# Lab Notebook: A Nanobody Against a DUF5678 Domain-Containing Protein

The target is a DUF5678 domain-containing protein from Planctomycetota, possibly only one domain of it. The binder is a nanobody. Both are numbered sequentially along the chains shown, not by an antibody scheme.

Target sequence: MRKPDVTIRGTRHASAQEAIAQVSVSRDNHAIVVGGTYLSVAKAEAERLEASGIPFAYLCVRDGRIVTVPVHD

Starting nanobody sequence: QVQLQESGGGLVQAGGSLRLSCAASGISISNRNMAWYRQTPGKQRERIAIILSDGIIDYVDSVKGRFTISRDDAKNTMYLQMNSLIPEDTAVYYCNLLAATPSELRVFWGRGTQVTVSS

Predicted starting complex, target first:
């Protein structure tokens, strides 16, 4: 069954570091990676992406290192 | 307007090979990330191979060494060469393309092609 195409608004970044840096200046944004593309997005956009069923991961910092937190069903 | 069309699926004996194609129309694949996903009934869709616009390629462990992703930008087509197939590879295979601008990400999917590996 074909998944619906989706458009997600946010800011594209060249790296995980840049996406995370953007989030540090706004408490409403999330840093994510979708199919190799790094984005900073508003919470509502991340929720739309979760609802769409498209696999992605949140980017966060743990012990000074960037980690990915995959979103599962 | 944008369409991704998979082809090359079918029934194959274990140990056999298939080559999947994903032809894009209404959008160029140049400078875009593309991937192959697969899905079995009752399970979530799994990304098995990805090819980035800069040529970086990655695979999940279960297909590494057996599957090869490639692209031909002039033909606007991505490929998946599948060798040494096993029954566990039975799934619907989907083409995925990401089109990013500085302010949005558009995610496109193909219709899927069935691959069935018999023992």
């Amino acid at each position: 069954m074909r998944k619906p195409d989706v458009t997600i608004r946010g800011t594209r970044h060249a790296s995980a570091q840049e996406a995370i840096a953007q989030v540090s200046v706004s408490r409403d944004n999330h840093a994510i990676v979708v199919g190799g593309t790094y984005l900073s997005v508003a919470k509502a956009e991340a929720e739309r992406l979760e609802a769409s069923g498209i696999p992605f991961a949140y980017l966060c910092v743990r012990d000074g290192r960037i980690v990915t937190v995959p979103v599962h069903d | 307007q944008v369409q991704l069309q998979e082809s090359g699926g079918g029934l194959v004996q274990a140990g056999g090979s298939l080559r999947l194609s994903c032809a894009a129309s209404g959008i160029s694949i140049s400078n875009r990330n593309m991937a192959w996903y697969r899905q079995t009934p009752g399970k979530q869709r799994e990304r098995i191979a990805i090819i980035l616009s800069d040529g970086i390629i990655d695979y999940v462990d279960s297909v590494k060494g057996r599957f090869t992703i490639s692209r031909d930008d002039a033909k606007n087509t991505m490929y998946l060469q599948m060798n040494s197939l096993i029954p566990e590879d039975t799934a619907v295979y989907y083409c995925n393309l990401l089109a990013a601008t500085p302010s949005e990400l558009r995610v496109f999917w193909g219709r899927g092609t069935q691959v069935t590996v018999s023992s």

Every structure and every binding effect described here is computed; none has been measured.

The modelled site combines target strands, including Val6 to Arg9, Val34, Thr37 and Leu39, with loops around Met1 to Asp5, Gly10 to Arg12, Gly35 and Gly36, Ile54 and Pro55, and His72 and Asp73. The nanobody's CDR3 runs beside target residues 6 to 12. The backbones of its Pro102, Ser103, Leu105 and Val107 hydrogen-bond with those of target Arg12, Gly10, Ile8 and Val6, while the Leu105 side chain rests on target Val34 and Leu39. From CDR1, the Asn33 side chain hydrogen-bonds to target Thr37 and the backbone of Gly35. Ile50 in CDR2 lies against Gly35. Framework residues Tyr37, Arg45, Tyr94 and Trp109 reach target Pro55 and the stretch from Met1 to Asp5.

Each trial makes one replacement in the template, the best design so far, and is compared with it.

## Trial 1: Leucine 98 to asparagine

The first replacement is leucine 98 to asparagine, in CDR3. In the template, Leu98 packs against target Val34 and Gly35.

The variant is predicted to bind more tightly, and it becomes the template. Asn98 keeps only slight contact with Val34 and Gly35. Elsewhere, the binder's Gln44 comes to rest on target His72 and its Trp109 on target Pro55. These framework contacts may offset the packing given up at 98, though why they form is not clear from the model.

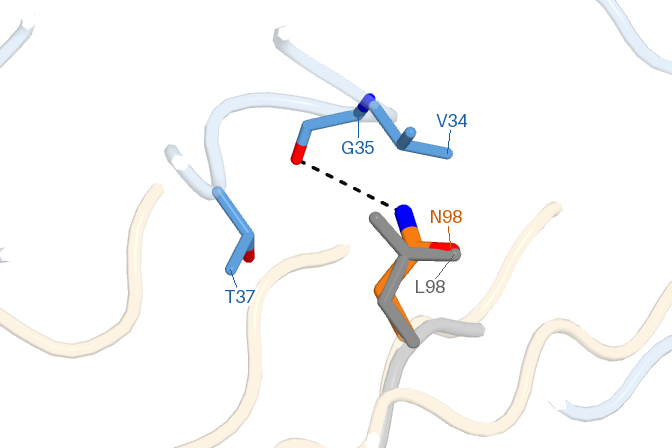
Close-up of leucine 98 to asparagine, with the old side chain in gray, the new one in orange and target residues Val34, Gly35 and Thr37 in blue. Here and below, any dashes link polar atoms that lie close in one sampled model; only those that persist from model to model count as bonds in the text.

## Trial 2: Alanine 100 to proline

Next is alanine 100 to proline, also in CDR3. The small Ala100 side chain sits against target Arg12.

Predicted affinity falls sharply, so the template stays as it is. The model no longer settles on a dependable placement for the binder, and Pro100 cannot be assigned contacts. Proline restricts the backbone, which may not suit this part of the loop.

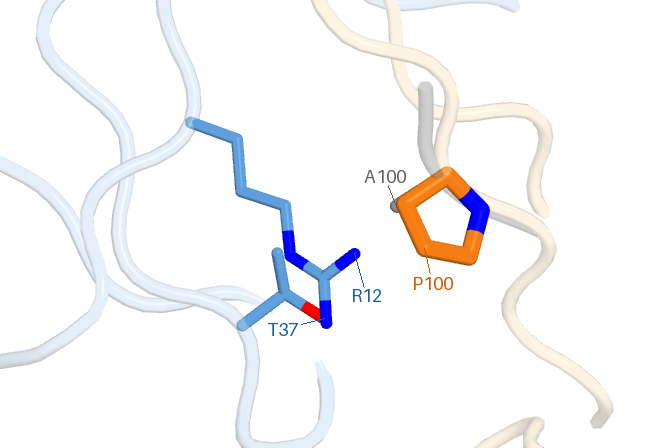
Close-up of alanine 100 to proline, with target residues Arg12 and Thr37.

## Trial 3: Proline 102 to histidine

Proline 102 to histidine changes a CDR3 residue whose backbone hydrogen-bonds with the backbone of target Arg12.

The replacement is predicted to be harmless, with affinity essentially unchanged, and the template is kept. His102 retains the same backbone bond. The likely reason for the small effect is that this contact does not depend on the side chain.

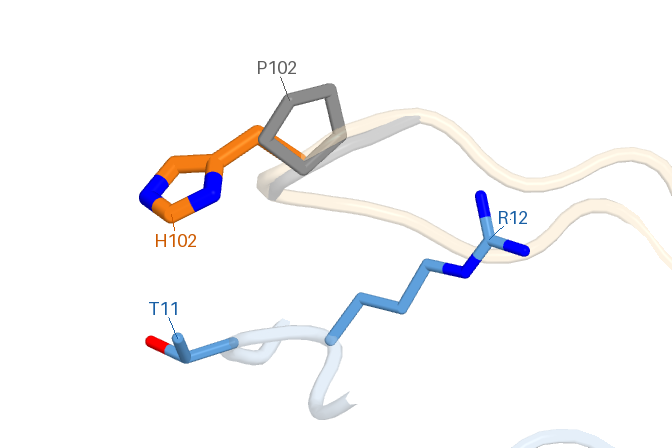
Close-up of proline 102 to histidine, with target residues Thr11 and Arg12.

## Trial 4: Leucine 105 to asparagine

Leucine 105 to asparagine falls in the middle of CDR3. The template's Leu105 shares a backbone-to-backbone hydrogen bond with target Ile8, and its side chain packs among Ile8, Val34, Thr37 and Leu39.

This is predicted to be very harmful, and the template does not change. The variant yields no reliable bound arrangement. Asparagine's polar side chain is probably a poor substitute for leucine in such a largely nonpolar pocket.

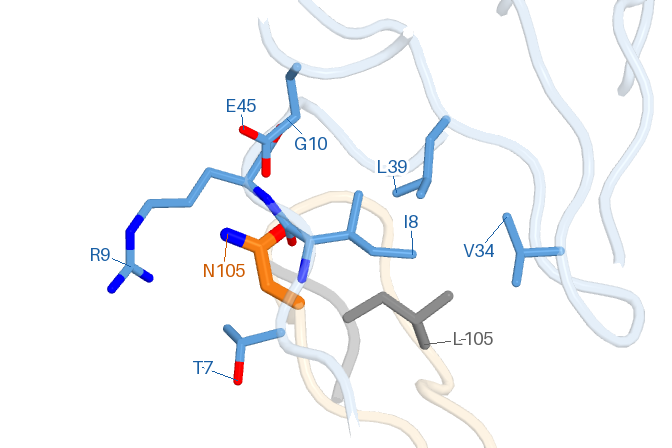
Close-up of leucine 105 to asparagine, laid onto the earlier design's pose, with target residues Thr7, Ile8, Arg9, Gly10, Val34, Leu39 and Glu45.

## Trial 5: Isoleucine 50 to valine

Isoleucine 50 to valine is a conservative replacement in CDR2. Ile50 packs against target Gly35.

The variant is predicted to bind much more weakly, and the template stands. Its placement on the target becomes uncertain, so no contacts can be read for Val50. Valine is slightly smaller and may not fill the space beside Gly35 as isoleucine does, although the size of the drop is more than that one contact explains.

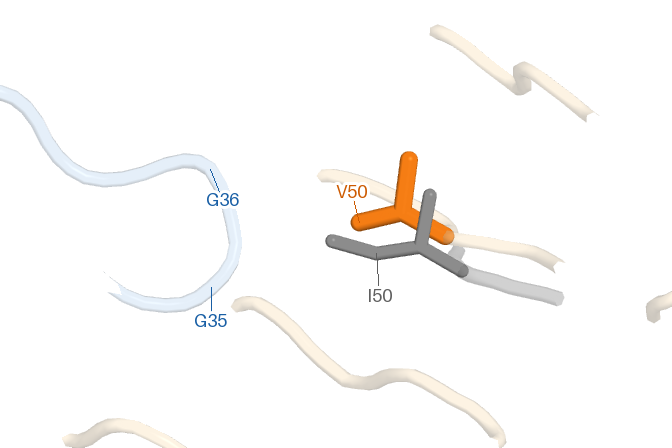
Close-up of isoleucine 50 to valine, with target residues Gly35 and Gly36.

## Trial 6: Isoleucine 50 to proline

The same position is tried again, with isoleucine 50 to proline. The residue being replaced still packs on target Gly35.

Once more predicted affinity falls a long way, and the template is retained. The model gives no trustworthy pose for Pro50. Like valine, proline is smaller than isoleucine, so lost packing is a plausible cause; its rigid backbone may add to the problem.

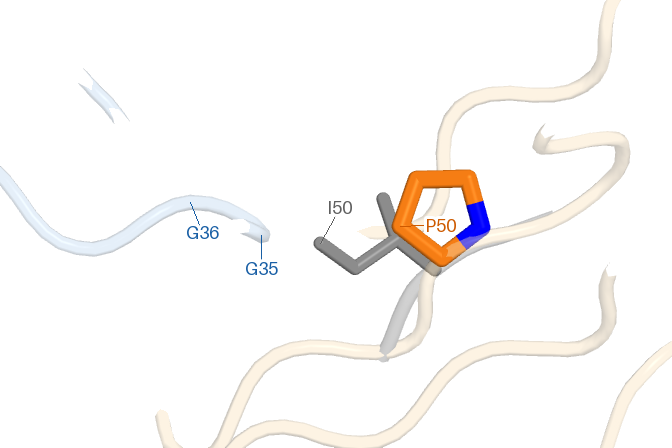
Close-up of isoleucine 50 to proline, with target residues Gly35 and Gly36.

## Trial 7: Serine 103 to threonine

Serine 103 to threonine adds a methyl group in CDR3. The backbone of Ser103 hydrogen-bonds with that of target Gly10.

Predicted affinity rises, and the threonine variant becomes the template. Thr103 makes the same backbone bond, with no new contact recorded there or elsewhere. The contacts therefore do not explain the gain.

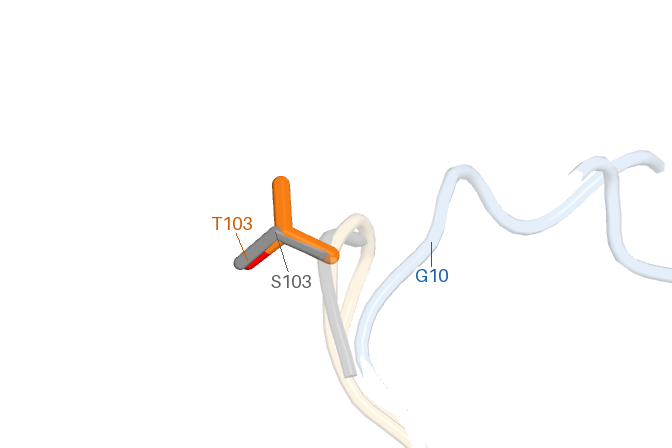
Close-up of serine 103 to threonine, with target residue Gly10.

## Trial 8: Valine 107 to isoleucine

Valine 107 to isoleucine enlarges a side chain near the end of CDR3. Val107 pairs with target Val6 through a backbone-to-backbone hydrogen bond.

The variant is predicted to bind more weakly; the template remains in place. Ile107 keeps the bond to Val6 and even adds packing on target Ile8. The extra bulk may cost more than that contact returns, but the model does not show where.

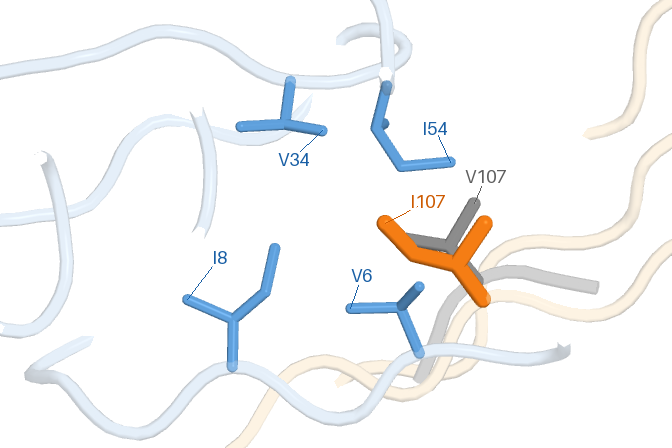
Close-up of valine 107 to isoleucine, with target residues Val6, Ile8, Val34 and Ile54.

## Trial 9: Leucine 52 to isoleucine

Leucine 52 to isoleucine swaps one CDR2 hydrocarbon side chain for another of equal size but different shape. Leu52 has only a marginal contact with target Gly36.

This is predicted to be harmful, and the template is not replaced. Ile52 has no lasting contact with the target. Meanwhile, the side chain of the binder's Asn98 gains a hydrogen bond to the backbone of target Val34, evidently without making up the difference. The changed side-chain shape may matter, but the contacts leave the cause open.

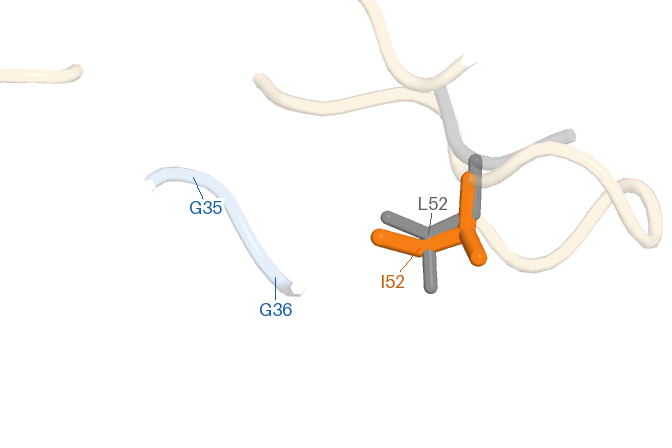
Close-up of leucine 52 to isoleucine, with target residues Gly35 and Gly36.

## Trial 10: Asparagine 33 to isoleucine

Asparagine 33 to isoleucine puts a nonpolar side chain in CDR1. In the template, the Asn33 side chain hydrogen-bonds to the backbone of target Gly35.

Predicted affinity drops steeply, leaving the template unchanged. Ile33 only grazes target Gly35, Gly36 and Thr37, and the neighboring Ile50 loses its packing on Gly35. An isoleucine side chain cannot hydrogen-bond, which probably accounts for at least part of the loss.

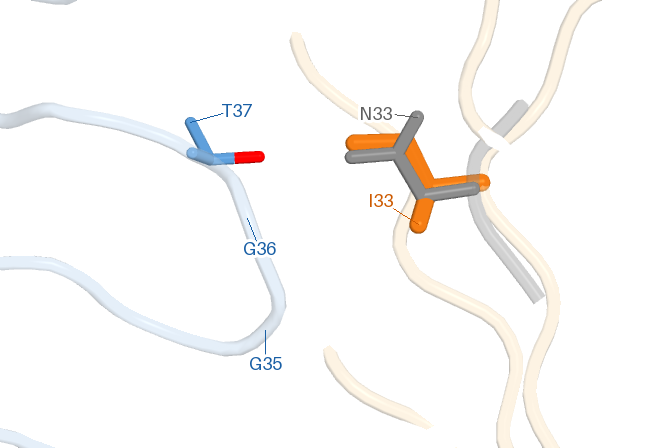
Close-up of asparagine 33 to isoleucine, with target residues Gly35, Gly36 and Thr37.

## Trial 11: Isoleucine 57 to threonine

Isoleucine 57 to threonine brings a more polar side chain into CDR2. Ile57 has no steady contact with the target.

The variant is predicted to bind more weakly, and the template is carried on as before. Thr57 does not touch the target steadily either. Any effect is presumably indirect, perhaps through the nanobody's own packing, but the interface gives no explanation.

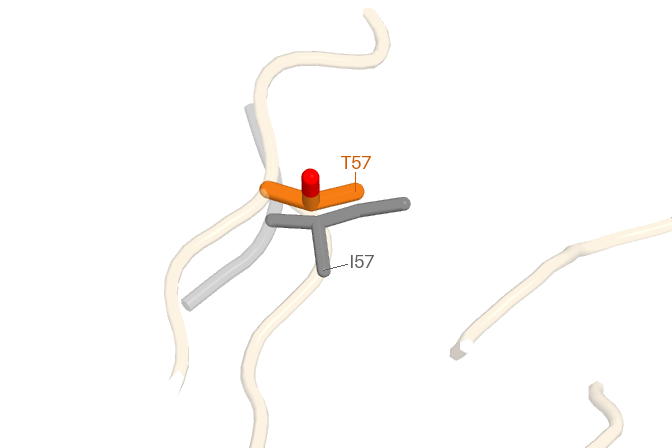
Close-up of isoleucine 57 to threonine, with no target residue close enough to be drawn.

## Trial 12: Leucine 105 to glutamate

Leucine 105 to glutamate returns to the CDR3 side chain packed among target Ile8, Val34, Thr37 and Leu39, where the backbone also bonds with that of Ile8.

The replacement is predicted to be severely harmful, and the template holds. No well-defined interface emerges for Glu105. A negative charge is likely to be costly among mostly nonpolar neighbors.

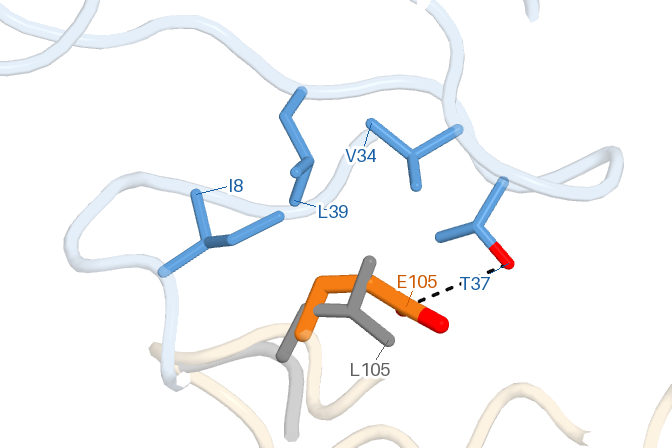
Close-up of leucine 105 to glutamate, with target residues Ile8, Val34, Thr37 and Leu39.

## Trial 13: Threonine 103 to tyrosine

Threonine 103 to tyrosine places a large aromatic side chain in CDR3. Thr103 is bonded, backbone to backbone, with target Gly10.

Predicted affinity is about the same, so the template keeps Thr103. Tyr103 preserves the bond to Gly10 and adds no recorded contact. The side chain here probably has room to vary because the recorded contact belongs to the backbone.

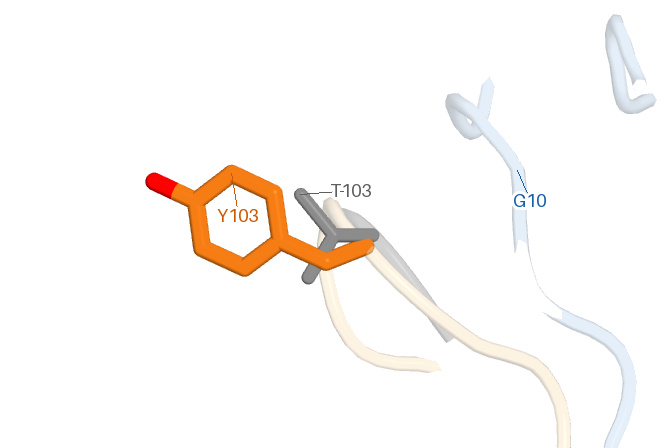
Close-up of threonine 103 to tyrosine, with target residue Gly10.

## Trial 14: Leucine 105 to phenylalanine

Leucine 105 to phenylalanine keeps the position nonpolar but makes the side chain larger and aromatic. Leu105 still fits against target Ile8, Val34, Thr37 and Leu39 while its backbone pairs with Ile8.

The variant is predicted to bind far more weakly, and the template stays. The model cannot place it with confidence. Phenylalanine is perhaps too bulky for the pocket, which would mean that nonpolar character alone is not enough.

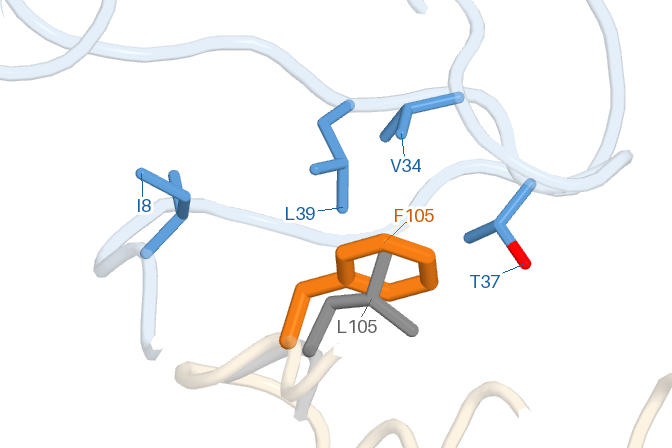
Close-up of leucine 105 to phenylalanine, with target residues Ile8, Val34, Thr37 and Leu39.

## Trial 15: Alanine 100 to serine

Alanine 100 to serine adds a single hydroxyl group in CDR3. Ala100 packs on target Arg12.

The variant is predicted to bind more tightly and becomes the template. Ser100 hydrogen-bonds to Arg12 through both its backbone and its side chain, while the binder's Arg106 gives up its packing on target Thr7. The added polar contact with Arg12 plausibly outweighs that loss.

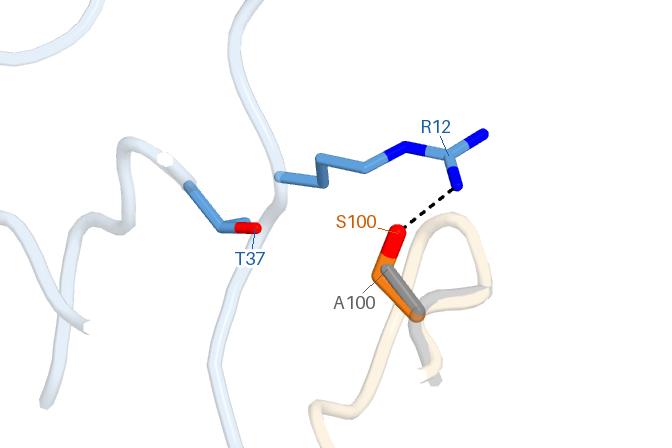
Close-up of alanine 100 to serine, with target residues Arg12 and Thr37.

## Trial 16: Serine 100 to isoleucine

Serine 100 to isoleucine exchanges a small polar side chain for a larger nonpolar one. Ser100 holds target Arg12 with backbone and side-chain hydrogen bonds.

Predicted affinity falls greatly, and the template retains Ser100. The variant has no dependable pose. Isoleucine cannot supply the side-chain hydrogen bond, and its added size may also be unwelcome.

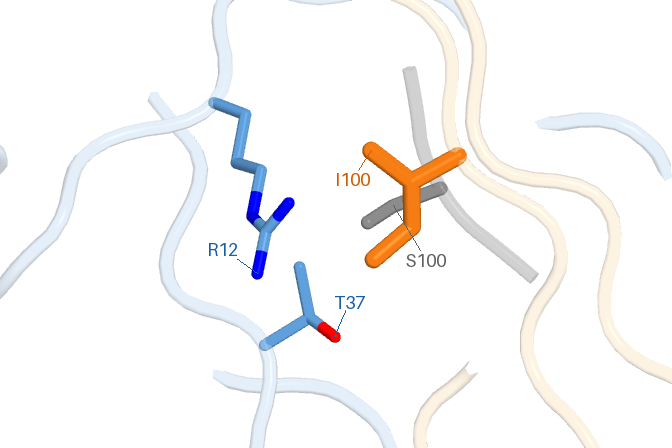
Close-up of serine 100 to isoleucine, with target residues Arg12 and Thr37.

## Trial 17: Isoleucine 29 to valine

Isoleucine 29 to valine trims a CDR1 side chain that has no steady contact with the target.

The replacement is predicted to be neutral, and the template is unchanged. Val29 also stays clear of the target. Nearby, the binder's Asn33 side chain gains a hydrogen bond to the backbone of target Gly36, while Ile50 loses its packing on Gly35. These shifts may roughly cancel.

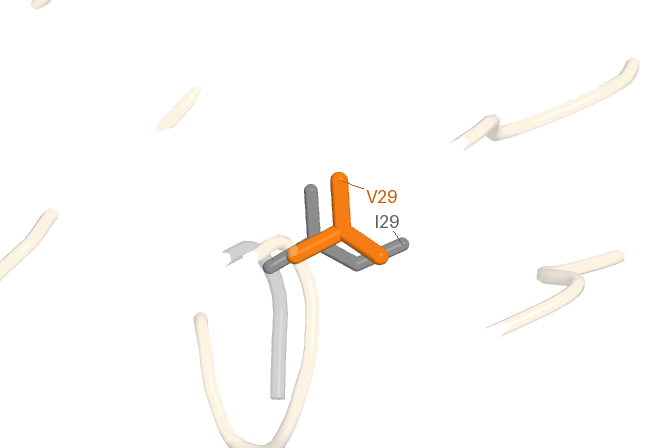
Close-up of isoleucine 29 to valine, with no target residue close enough to be drawn.

## Trial 18: Isoleucine 56 to threonine

Isoleucine 56 to threonine makes another CDR2 side chain more polar. Ile56 does not steadily touch the target.

Predicted affinity barely moves, and the template is kept. Thr56 makes no steady target contact either, which fits the lack of a clear effect.

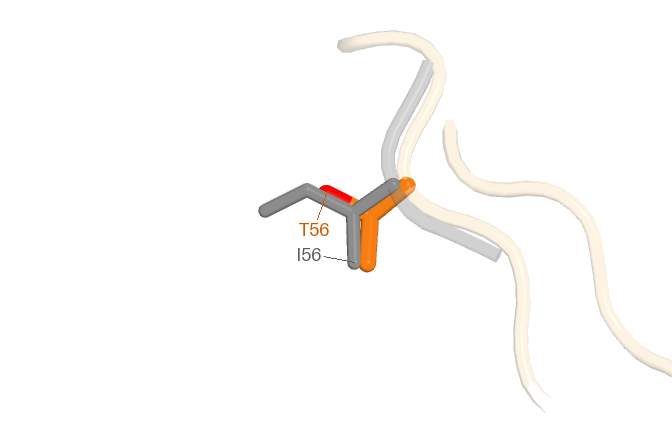
Close-up of isoleucine 56 to threonine, with no target residue close enough to be drawn.

## The final design

The best design is the template from Trial 15. It carries asparagine 98, serine 100 and threonine 103, and is predicted to bind far more tightly than the starting nanobody.

Final nanobody sequence: QVQLQESGGGLVQAGGSLRLSCAASGISISNRNMAWYRQTPGKQRERIAIILSDGIIDYVDSVKGRFTISRDDAKNTMYLQMNSLIPEDTAVYYCNLNASTPTELRVFWGRGTQVTVSS

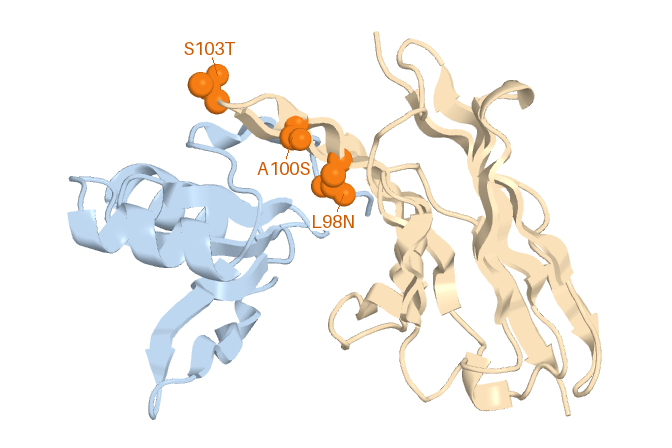
The whole final complex, with the target in pale blue, the binder in pale orange and the side chains that differ from the start as orange spheres.

## What this target wants from a binder

The predictions favor a CDR3 that pairs its backbone with target Val6, Ile8, Gly10 and Arg12. At its center, binder position 105 calls for leucine: polar, charged and larger aromatic replacements all do much worse in the model. Position 100 favors a small side chain, best a serine that can hydrogen-bond to target Arg12; proline and isoleucine are best avoided.

Near target Gly35, the predictions support keeping asparagine at 33 for its hydrogen bonding and isoleucine at 50 for its packing. Even valine is a poor exchange at 50. Leucine at 52 and valine at 107 are also preferred over the isoleucine tried at each.

Side chains matter less at 102, where proline and histidine score alike in effect, and at 103, where threonine improves on serine and tyrosine matches threonine. Asparagine at 98 is favored over leucine for reasons only partly visible. Away from the target, positions 29 and 56 tolerate the replacements tried, but isoleucine 57 is better kept: a residue can matter to the prediction without touching the target.